Mutating a nanobody against PqqD

The starting design was a 123-residue nanobody modelled against Streptomyces coenzyme PQQ synthesis protein D (PqqD), with its CDR3 lying across an acidic surface of helices and a neighboring strand. All structures and binding effects here were computed, not measured.

Target: MAAPHPFGPEAVPRRSMSARMRKFRGKLIVANGPHAVELDEIGTFVFKRVDGQATVQGIAEQLAAEYDVSVQVAAEDIGELLADLAGSGVVEATAP

Starting nanobody: QVQLVESGGGLVQAGGSLRLSCTASGRTDSLKTMAWFRQAPGKERDRVSAILLLSGRTWYHDSVKGRFTISRDNAKNTVYLQMNSLKPEDTAVYYCAANKHLYSIGNNREDYWGQGTQVTVSS

Predicted complex (target, then binder):
């Protein structure tokens, strides 16, 4: 079982106000102070949809359709990705 | 645990071809992606190609598109990197990597790595 985190299917993630992002050679790099994270294609797909309005489930449905994976697998992995990004200070969960 | 074993590296003239193989063993049912990385001397390790094991969707770094092809043999738990039209700048150690997640975050966040295989392309 994965460690608990606040990004279940109904959670609504948002970007931290202090996070900065830039493109470098087609990759998205997101940083908060000394913490920089380079996102791959799927990480970038997810991060671009983190807007304080879409739920994890909603983002997972889009990922599943685009990449031909199950919504459940997508939602689980999106939750874990967002928890990693929150640990780096670049995303947060909002109150429902 | 998962072990990854690469093979197929070597010396080849520019314009030539090589095929790398990476065979996974152990608890391979947990893997969602496999990828090839490369690292030239004095440079950072770069992701070259990846495949989603569930769907077969592929990704390629721009510098190798049209020349390299990643594929998987489901019966053998093996992925391949077919490298055509090789250039001296393709010279590097090539690493197989695998993840239990659909995504990869940079800074060596892949769950499993092979030992690497040298590819040298002479002019």
């Amino acid at each position: 079982m994965a460690a608990p985190h606040p990004f279940g299917p109904e959670a609504v993630p948002r970007r931290s106000m202090s996070a900065r992002m830039r493109k470098f050679r087609g990759k998205l790099i997101v940083a908060n102070g000394p913490h920089a994270v380079e996102l791959d294609e799927i990480g970038t797909f997810v991060f671009k949809r983190v807007d304080g309005q879409a739920t994890v489930q909603g983002i997972a449905e889009q990922l599943a359709a685009e990449y031909d994976v199950s919504v459940q697998v997508a939602a689980e992995d999106i939750g874990e990705l967002l928890a990693d990004l929150a640990g780096s200070g670049v995303v947060e969960a909002t109150a429902p | 645990q998962v072990q990854l074993v690469e093979s197929g590296g070597g010396l080849v003239q520019a314009g030539g071809s090589l095929r790398l193989s990476c065979t996974a063993s152990g608890r391979t049912d947990s893997l969602k992606t496999m990828a090839w990385f490369r690292q030239a001397p004095g440079k950072e390790r770069d992701r070259v190609s990846a495949i989603l094991l569930l769907s077969g969707r592929t990704w390629y770094h721009d510098s190798v598109k049209g020349r390299f092809t990643i594929s998987r043999d489901n019966a053998k738990n093996t992925v391949y990197l077919q490298m055509n039209s090789l250039k001296p700048e393709d010279t590097a150690v090539y690493y197989c990597a695998a993840n239990k997640h659909l995504y990869s975050i940079g800074n060596n966040r892949e769950d499993y790595w092979g030992q690497g295989t040298q590819v040298t392309v002479s002019s």

Numbering is sequential along each chain rather than by an antibody scheme. In CDR3, L102 and Y103 covered hydrophobic side chains around target I42, I105 met target V37, and the backbones of S104 and G106 paired with those of target D40 and E38. CDR2 gathered around target Y67. Binder K32, R47 and R109 formed salt bridges with target D77, D40 and D84, respectively.

Round 1 tried S55G+S104N. S55 had hydrogen-bonded to the backbone of target Y67, and S104 had rested against target D40. Predicted affinity fell, and the start remained the baseline. No reliable binding pose emerged, so neither mutation could be blamed alone.

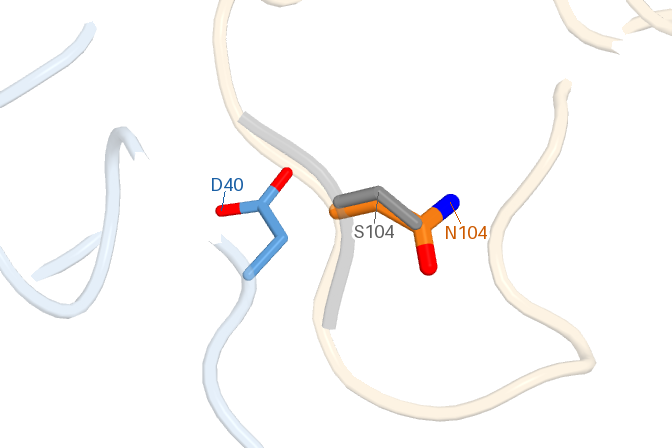
S104N beside target D40, with the old side chain gray, the new one orange and the target blue. Each close-up shows one of several predicted models, with close polar atoms joined by dashes; the text goes by what most predictions agree on, which may be fewer bonds.

Round 2 tested R57Y+S104L. R57 had contacted target E66 and Y67, and S104 target D40. The pair was predicted to destabilize the complex. The nanobody could not be placed with confidence, though crowding near D40 was one possible cause.

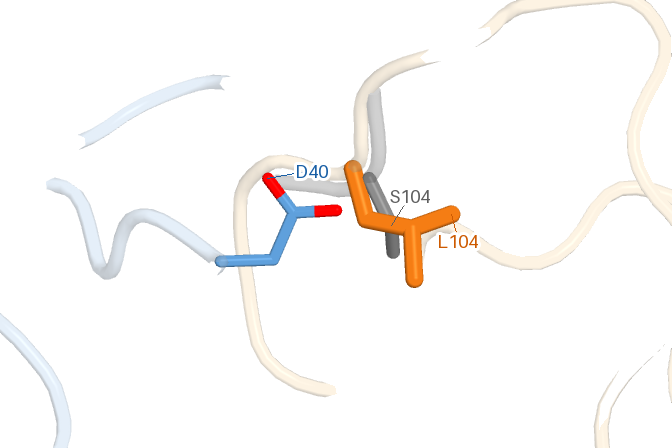
S104L beside target D40.

Round 3 made T58S, at a CDR2 position with no consistent target contact. Predicted affinity rose, and S58 joined the baseline. Serine made no lasting contact either, and binder L52 stopped touching target I42. The contacts did not explain the gain.

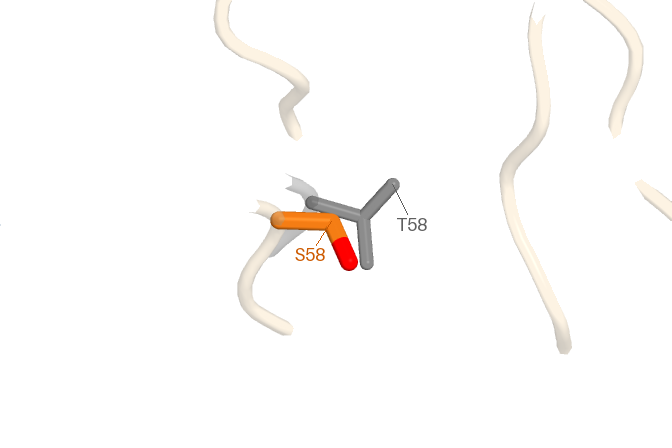
T58S, with no target residue close enough to draw.

Round 4 combined Y103N+S104H. Y103 had lain against target I42, D77 and L81 and hydrogen-bonded to target D84, while S104 held target D40. Predicted affinity fell sharply. There was no dependable pose, but asparagine could hardly have covered the same hydrophobic surface as tyrosine, and histidine may have been too bulky.

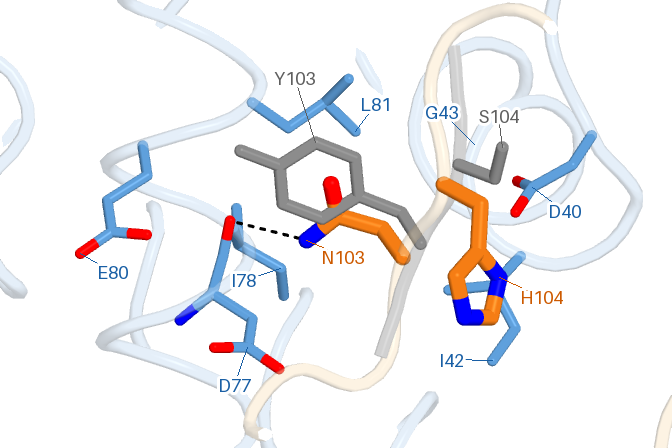
Y103N+S104H with target D40, I42, D77 and L81.

Round 5 introduced I105L, where isoleucine had touched target V37 and D84. Predicted affinity held level, so the baseline kept I105. Leucine reached the same partners, suggesting that either shape fitted. Elsewhere, a salt bridge from binder D46 to target K27 disappeared, as did the backbone pairing of S104 with target D40.

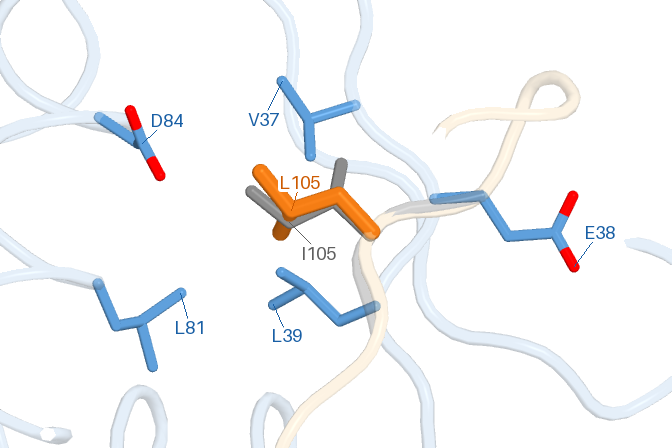
I105L with target V37, L81 and D84.

Round 6 paired R57L+I105Y. R57 had engaged target E66 and Y67, and I105 target V37 and D84. The complex was predicted to be less stable. L57 retained only Y67, while Y105 kept both partners and added a hydrogen bond to D84. Losing a positive charge near E66, or accommodating a large ring, may have outweighed that bond.

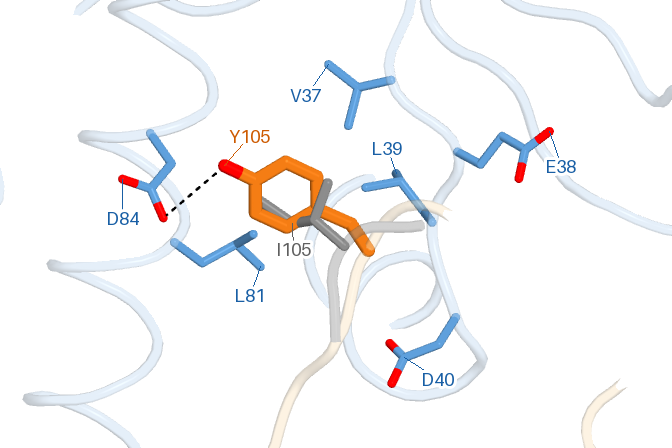
I105Y with target V37 and D84.

Round 7 tried H101R. The histidine had touched target D77 and hydrogen-bonded to target E80. This mutation was predicted to stabilize the complex and was carried forward. Arginine only grazed target D77, E80 and D84, so the benefit may have come from general attraction to this acidic helix.

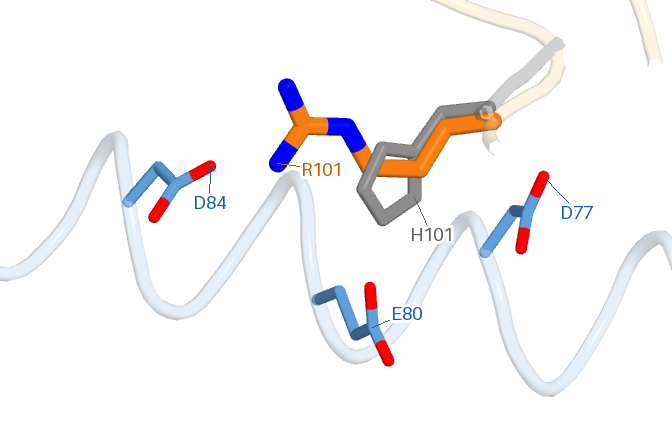
H101R with target D77, E80 and D84.

In round 8, R57Y+W59V replaced an arginine that had a salt bridge to target E66 and a tryptophan that spanned target E41, I42 and Y67. Predicted affinity dropped. Y57 still touched Y67, but V59 had no steady partner. A new salt bridge from binder R47 to target E41 apparently could not make up for the lost charge and broad ring.

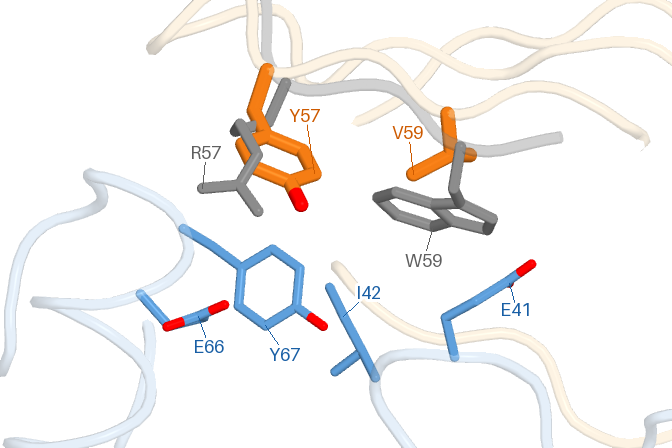
R57Y+W59V with target E41, I42, E66 and Y67.

Round 9 tested S55L+I105V. S55 had contacted target Y67 and D68, and I105 by now reached target V37, L81 and D84. A large fall in predicted affinity followed. L55 kept its neighbors but lost the hydrogen bond to the Y67 backbone, the shorter V105 reached only V37, and binder W59 came off Y67. Either mutation could have been responsible.

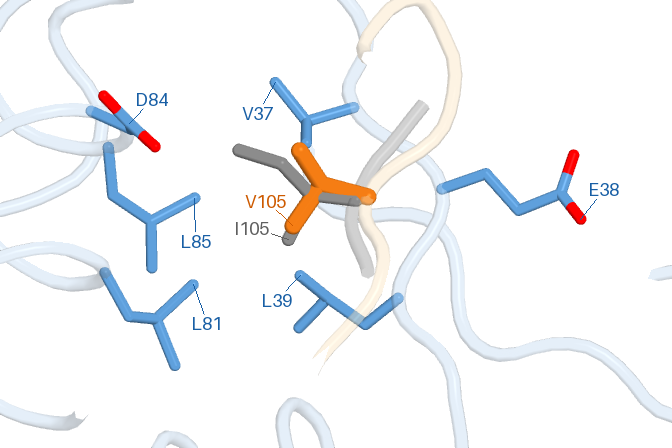
I105V with target V37, L81 and D84.

Round 10 made I105L+R109G. I105 had the same three partners, while R109 no longer had a persistent target contact. Predicted affinity rose, and both mutations entered the baseline. L105 preserved the packing, G109 made no steady contact, and binder R101 gained a salt bridge to target D84, although S104 lost its backbone pairing with target D40. Since I105L had been neutral on an earlier baseline, removing R109 may have helped R101 approach D84, but R109G was never tested alone.

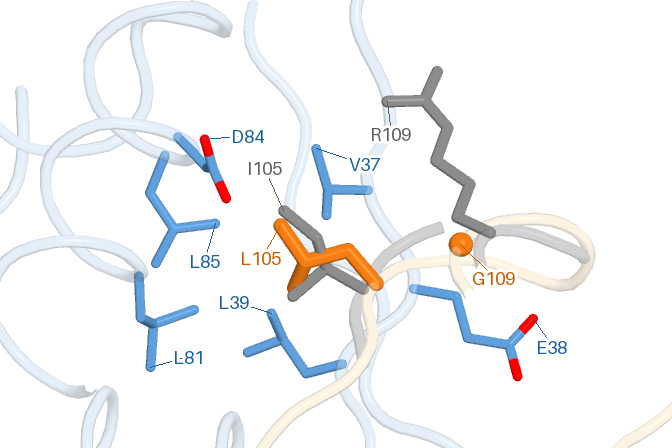
I105L+R109G with target V37, L81, D84 and L85.

Round 11 introduced Y103G+N107P. Y103 had nestled among target I42, D77, E80 and L81, whereas N107 only brushed target E38. The pair was predicted to destabilize the complex severely, and no trustworthy pose remained. Removing the ring probably left a gap, and proline may also have distorted the loop.

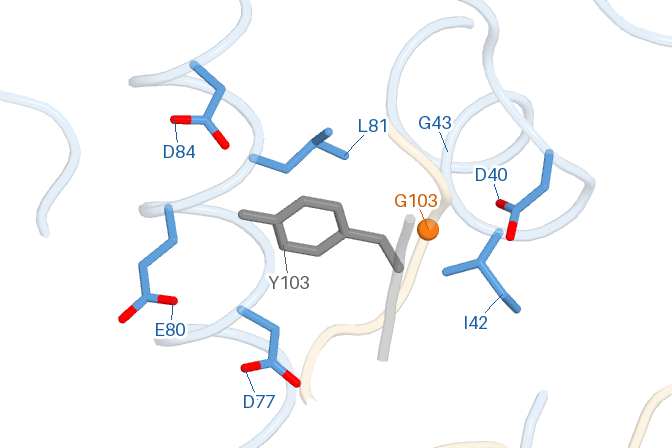
Y103G with target I42, D77, L81 and D84.

Round 12 tried Y103R alone. Besides its packing, the tyrosine had hydrogen-bonded to target D84 and the backbone of target L81. Predicted affinity fell steeply. Arginine touched target I42 and L81 but made neither bond, and binder L105 lost target V37. Even among acidic residues, positive charge seemed a poor substitute for a ring tipped with a hydroxyl.

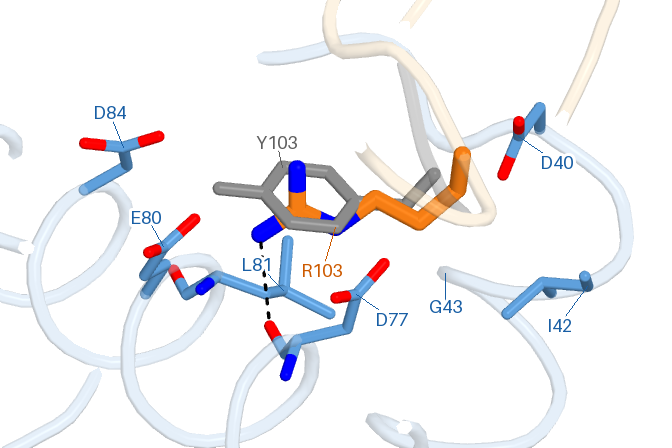
Y103R with target I42, L81 and D84.

Round 13 combined S104V+L105D. The S104 backbone had bonded to target D40, and L105 had lain against target V37, L81 and D84. The modelled complex was strongly destabilized. V104 regained backbone pairing with D40, but D105 lost L81 and put a negative charge beside D84. Repulsion was a likely contributor, though the larger side chain at 104 may also have mattered.

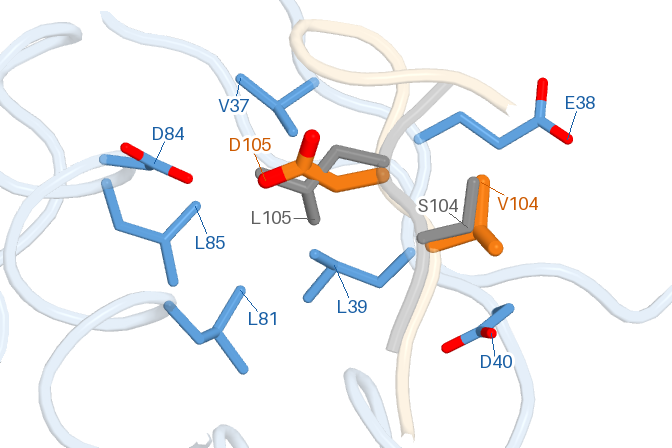
S104V+L105D with target V37, D40, L81 and D84.

Round 14 tested S104R, again changing the residue whose backbone held target D40. Predicted affinity fell far below the baseline. Arginine kept that bond and pressed against D40, but binder D46 lost its salt bridge to target K27 and Y103 lost target E80. This suggested that bulk here disturbed the surrounding interface, even with a complementary charge.

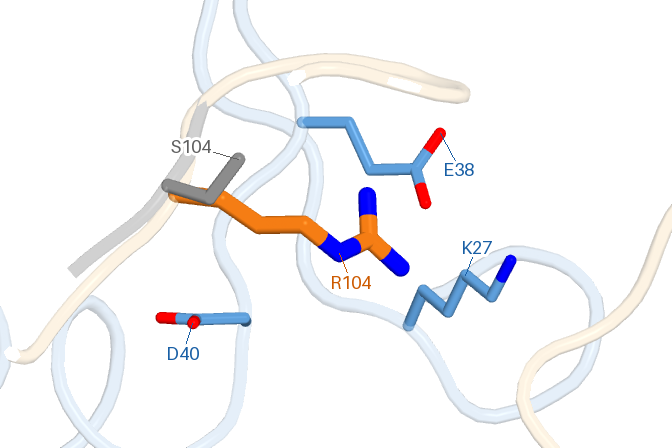
S104R with target K27, E38 and D40.

Round 15 made L102M, where leucine had touched target V69, V73 and D77. Predicted affinity was essentially unchanged, and L102 stayed. Methionine gave up V73 for target I42 and L63 while keeping the backbone hydrogen bond to D77, apparently an even trade of hydrophobic contacts.

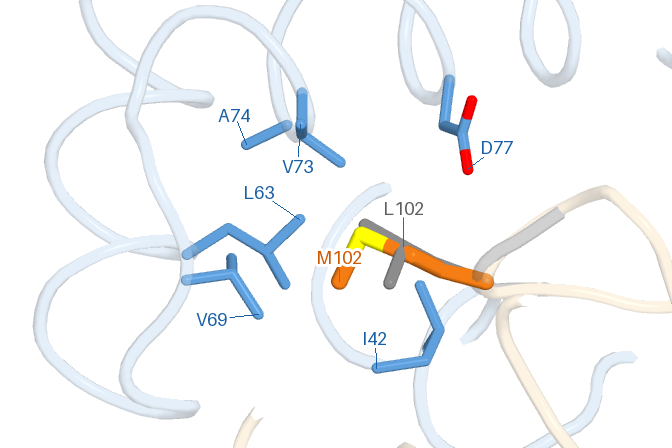
L102M with target I42, L63, V69, V73 and D77.

Round 16 paired L102I+Y103S. L102 had touched target V69 and V73, and Y103 had stretched from target I42 to D84. The mutations were predicted to destabilize the complex. I102 met I42 but left both valines. S103 hydrogen-bonded to target D77 instead of L81 and D84, and binder K32 lost its salt bridge to D77. The new polar contacts probably could not repay these losses.

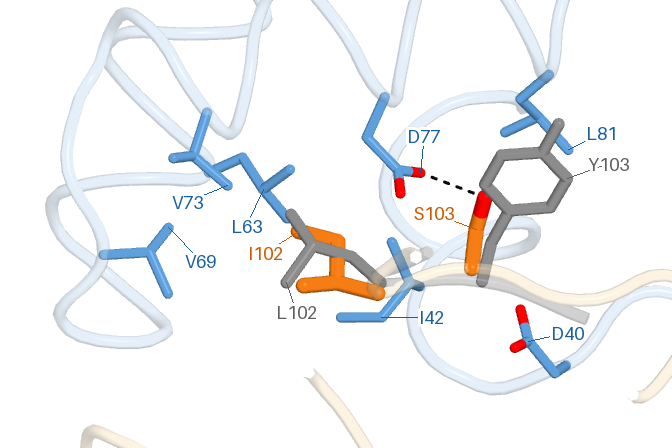
L102I+Y103S with target I42, V69, V73, D77 and L81.

Round 17 tried R57K+S104A. R57 had touched target Y67 and bonded to the backbone of target E66, and S104 had held target D40. Predicted affinity rose, making this the baseline. K57 kept only Y67, so the E66 bond appeared dispensable. A104 retained the D40 bond, which used its backbone and needed no hydroxyl. The pair preserved positive charge at 57 and small size at 104, but no new contact explained the improvement.

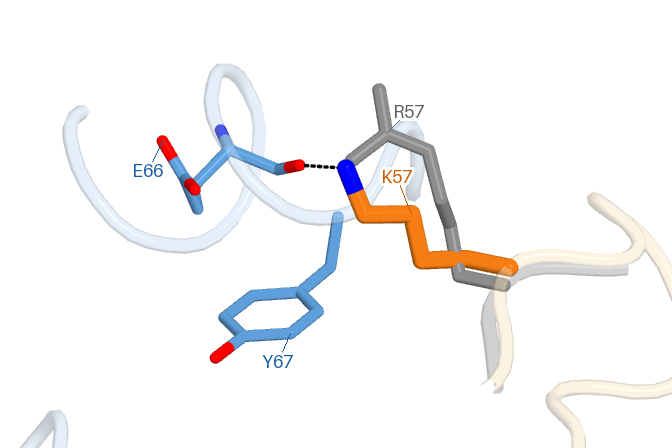
R57K with target E66 and Y67.

Round 18 introduced L53T at a CDR2 position without a regular target partner. Predicted affinity stayed about the same, and L53 was retained. Threonine found no partner either, consistent with a position contributing little to the interface.

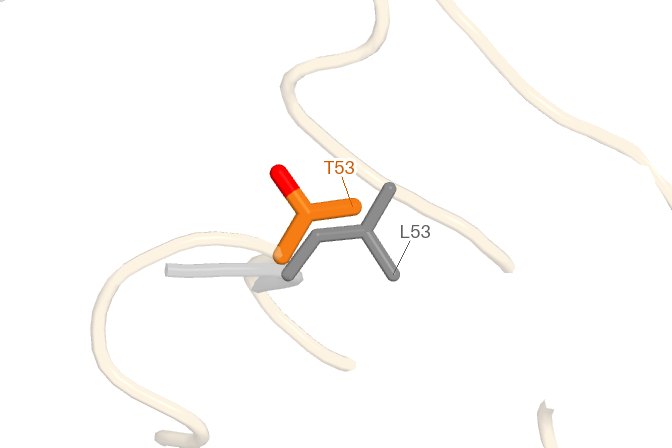
L53T, with no target residue near enough to show.

Round 19 made S58T, restoring the original residue where serine had no steady target contact. Predicted affinity fell, so S58 remained. Threonine again made no lasting contact. The result agreed with round 3 and might reflect an indirect effect on the shape of CDR2.

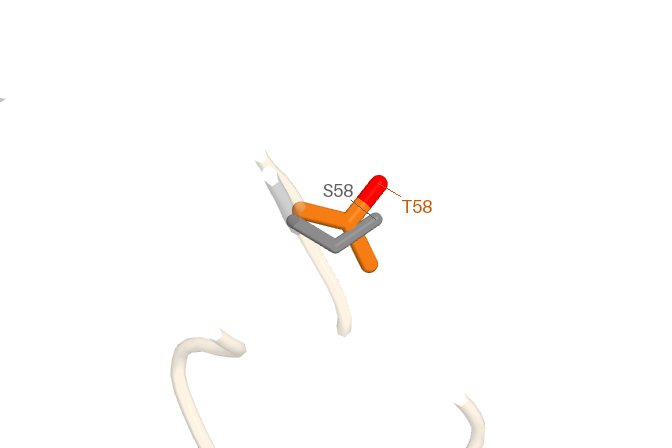
S58T, with no target residue within drawing range.

The best design was the baseline from round 17, carrying R57K+T58S+H101R+S104A+I105L+R109G. Its predicted affinity was far above that of the start, and its interface was modelled with confidence.

Final nanobody: QVQLVESGGGLVQAGGSLRLSCTASGRTDSLKTMAWFRQAPGKERDRVSAILLLSGKSWYHDSVKGRFTISRDNAKNTVYLQMNSLKPEDTAVYYCAANKRLYALGNNGEDYWGQGTQVTVSS

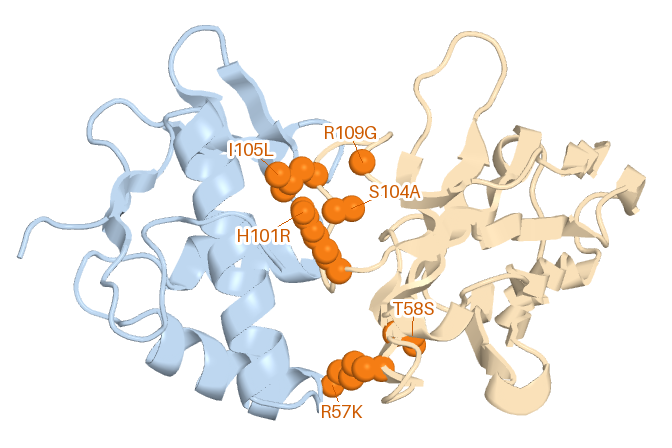
The final complex, with the target pale blue, the binder pale orange and the mutated side chains as orange spheres.

Against PqqD, the predictions favored an interface carried by binder positions 102 to 106. Position 102 suited leucine or methionine near target V69. Position 103 favored tyrosine, packing against target I42 and L81 and hydrogen-bonding to target D84. Position 104 favored a small residue, alanine or serine, with its backbone and that of G106 bonding to target D40 and E38. Position 105 suited leucine or isoleucine, long enough to span target V37 and L81.

Around that core, the predictions favored positive residues at binder positions 32, 57 and 101 facing the acidic surface, S55 and W59 beside target Y67, and serine at 58 for reasons the contacts left open. They argued against replacing Y103, enlarging 104, putting a short or acidic side chain at 105, or shrinking W59, although the last two warnings rested on paired mutations. Added positive charge was predicted to help at 101 on the rim, but to hurt at 103 and 104, where fit appeared to matter more.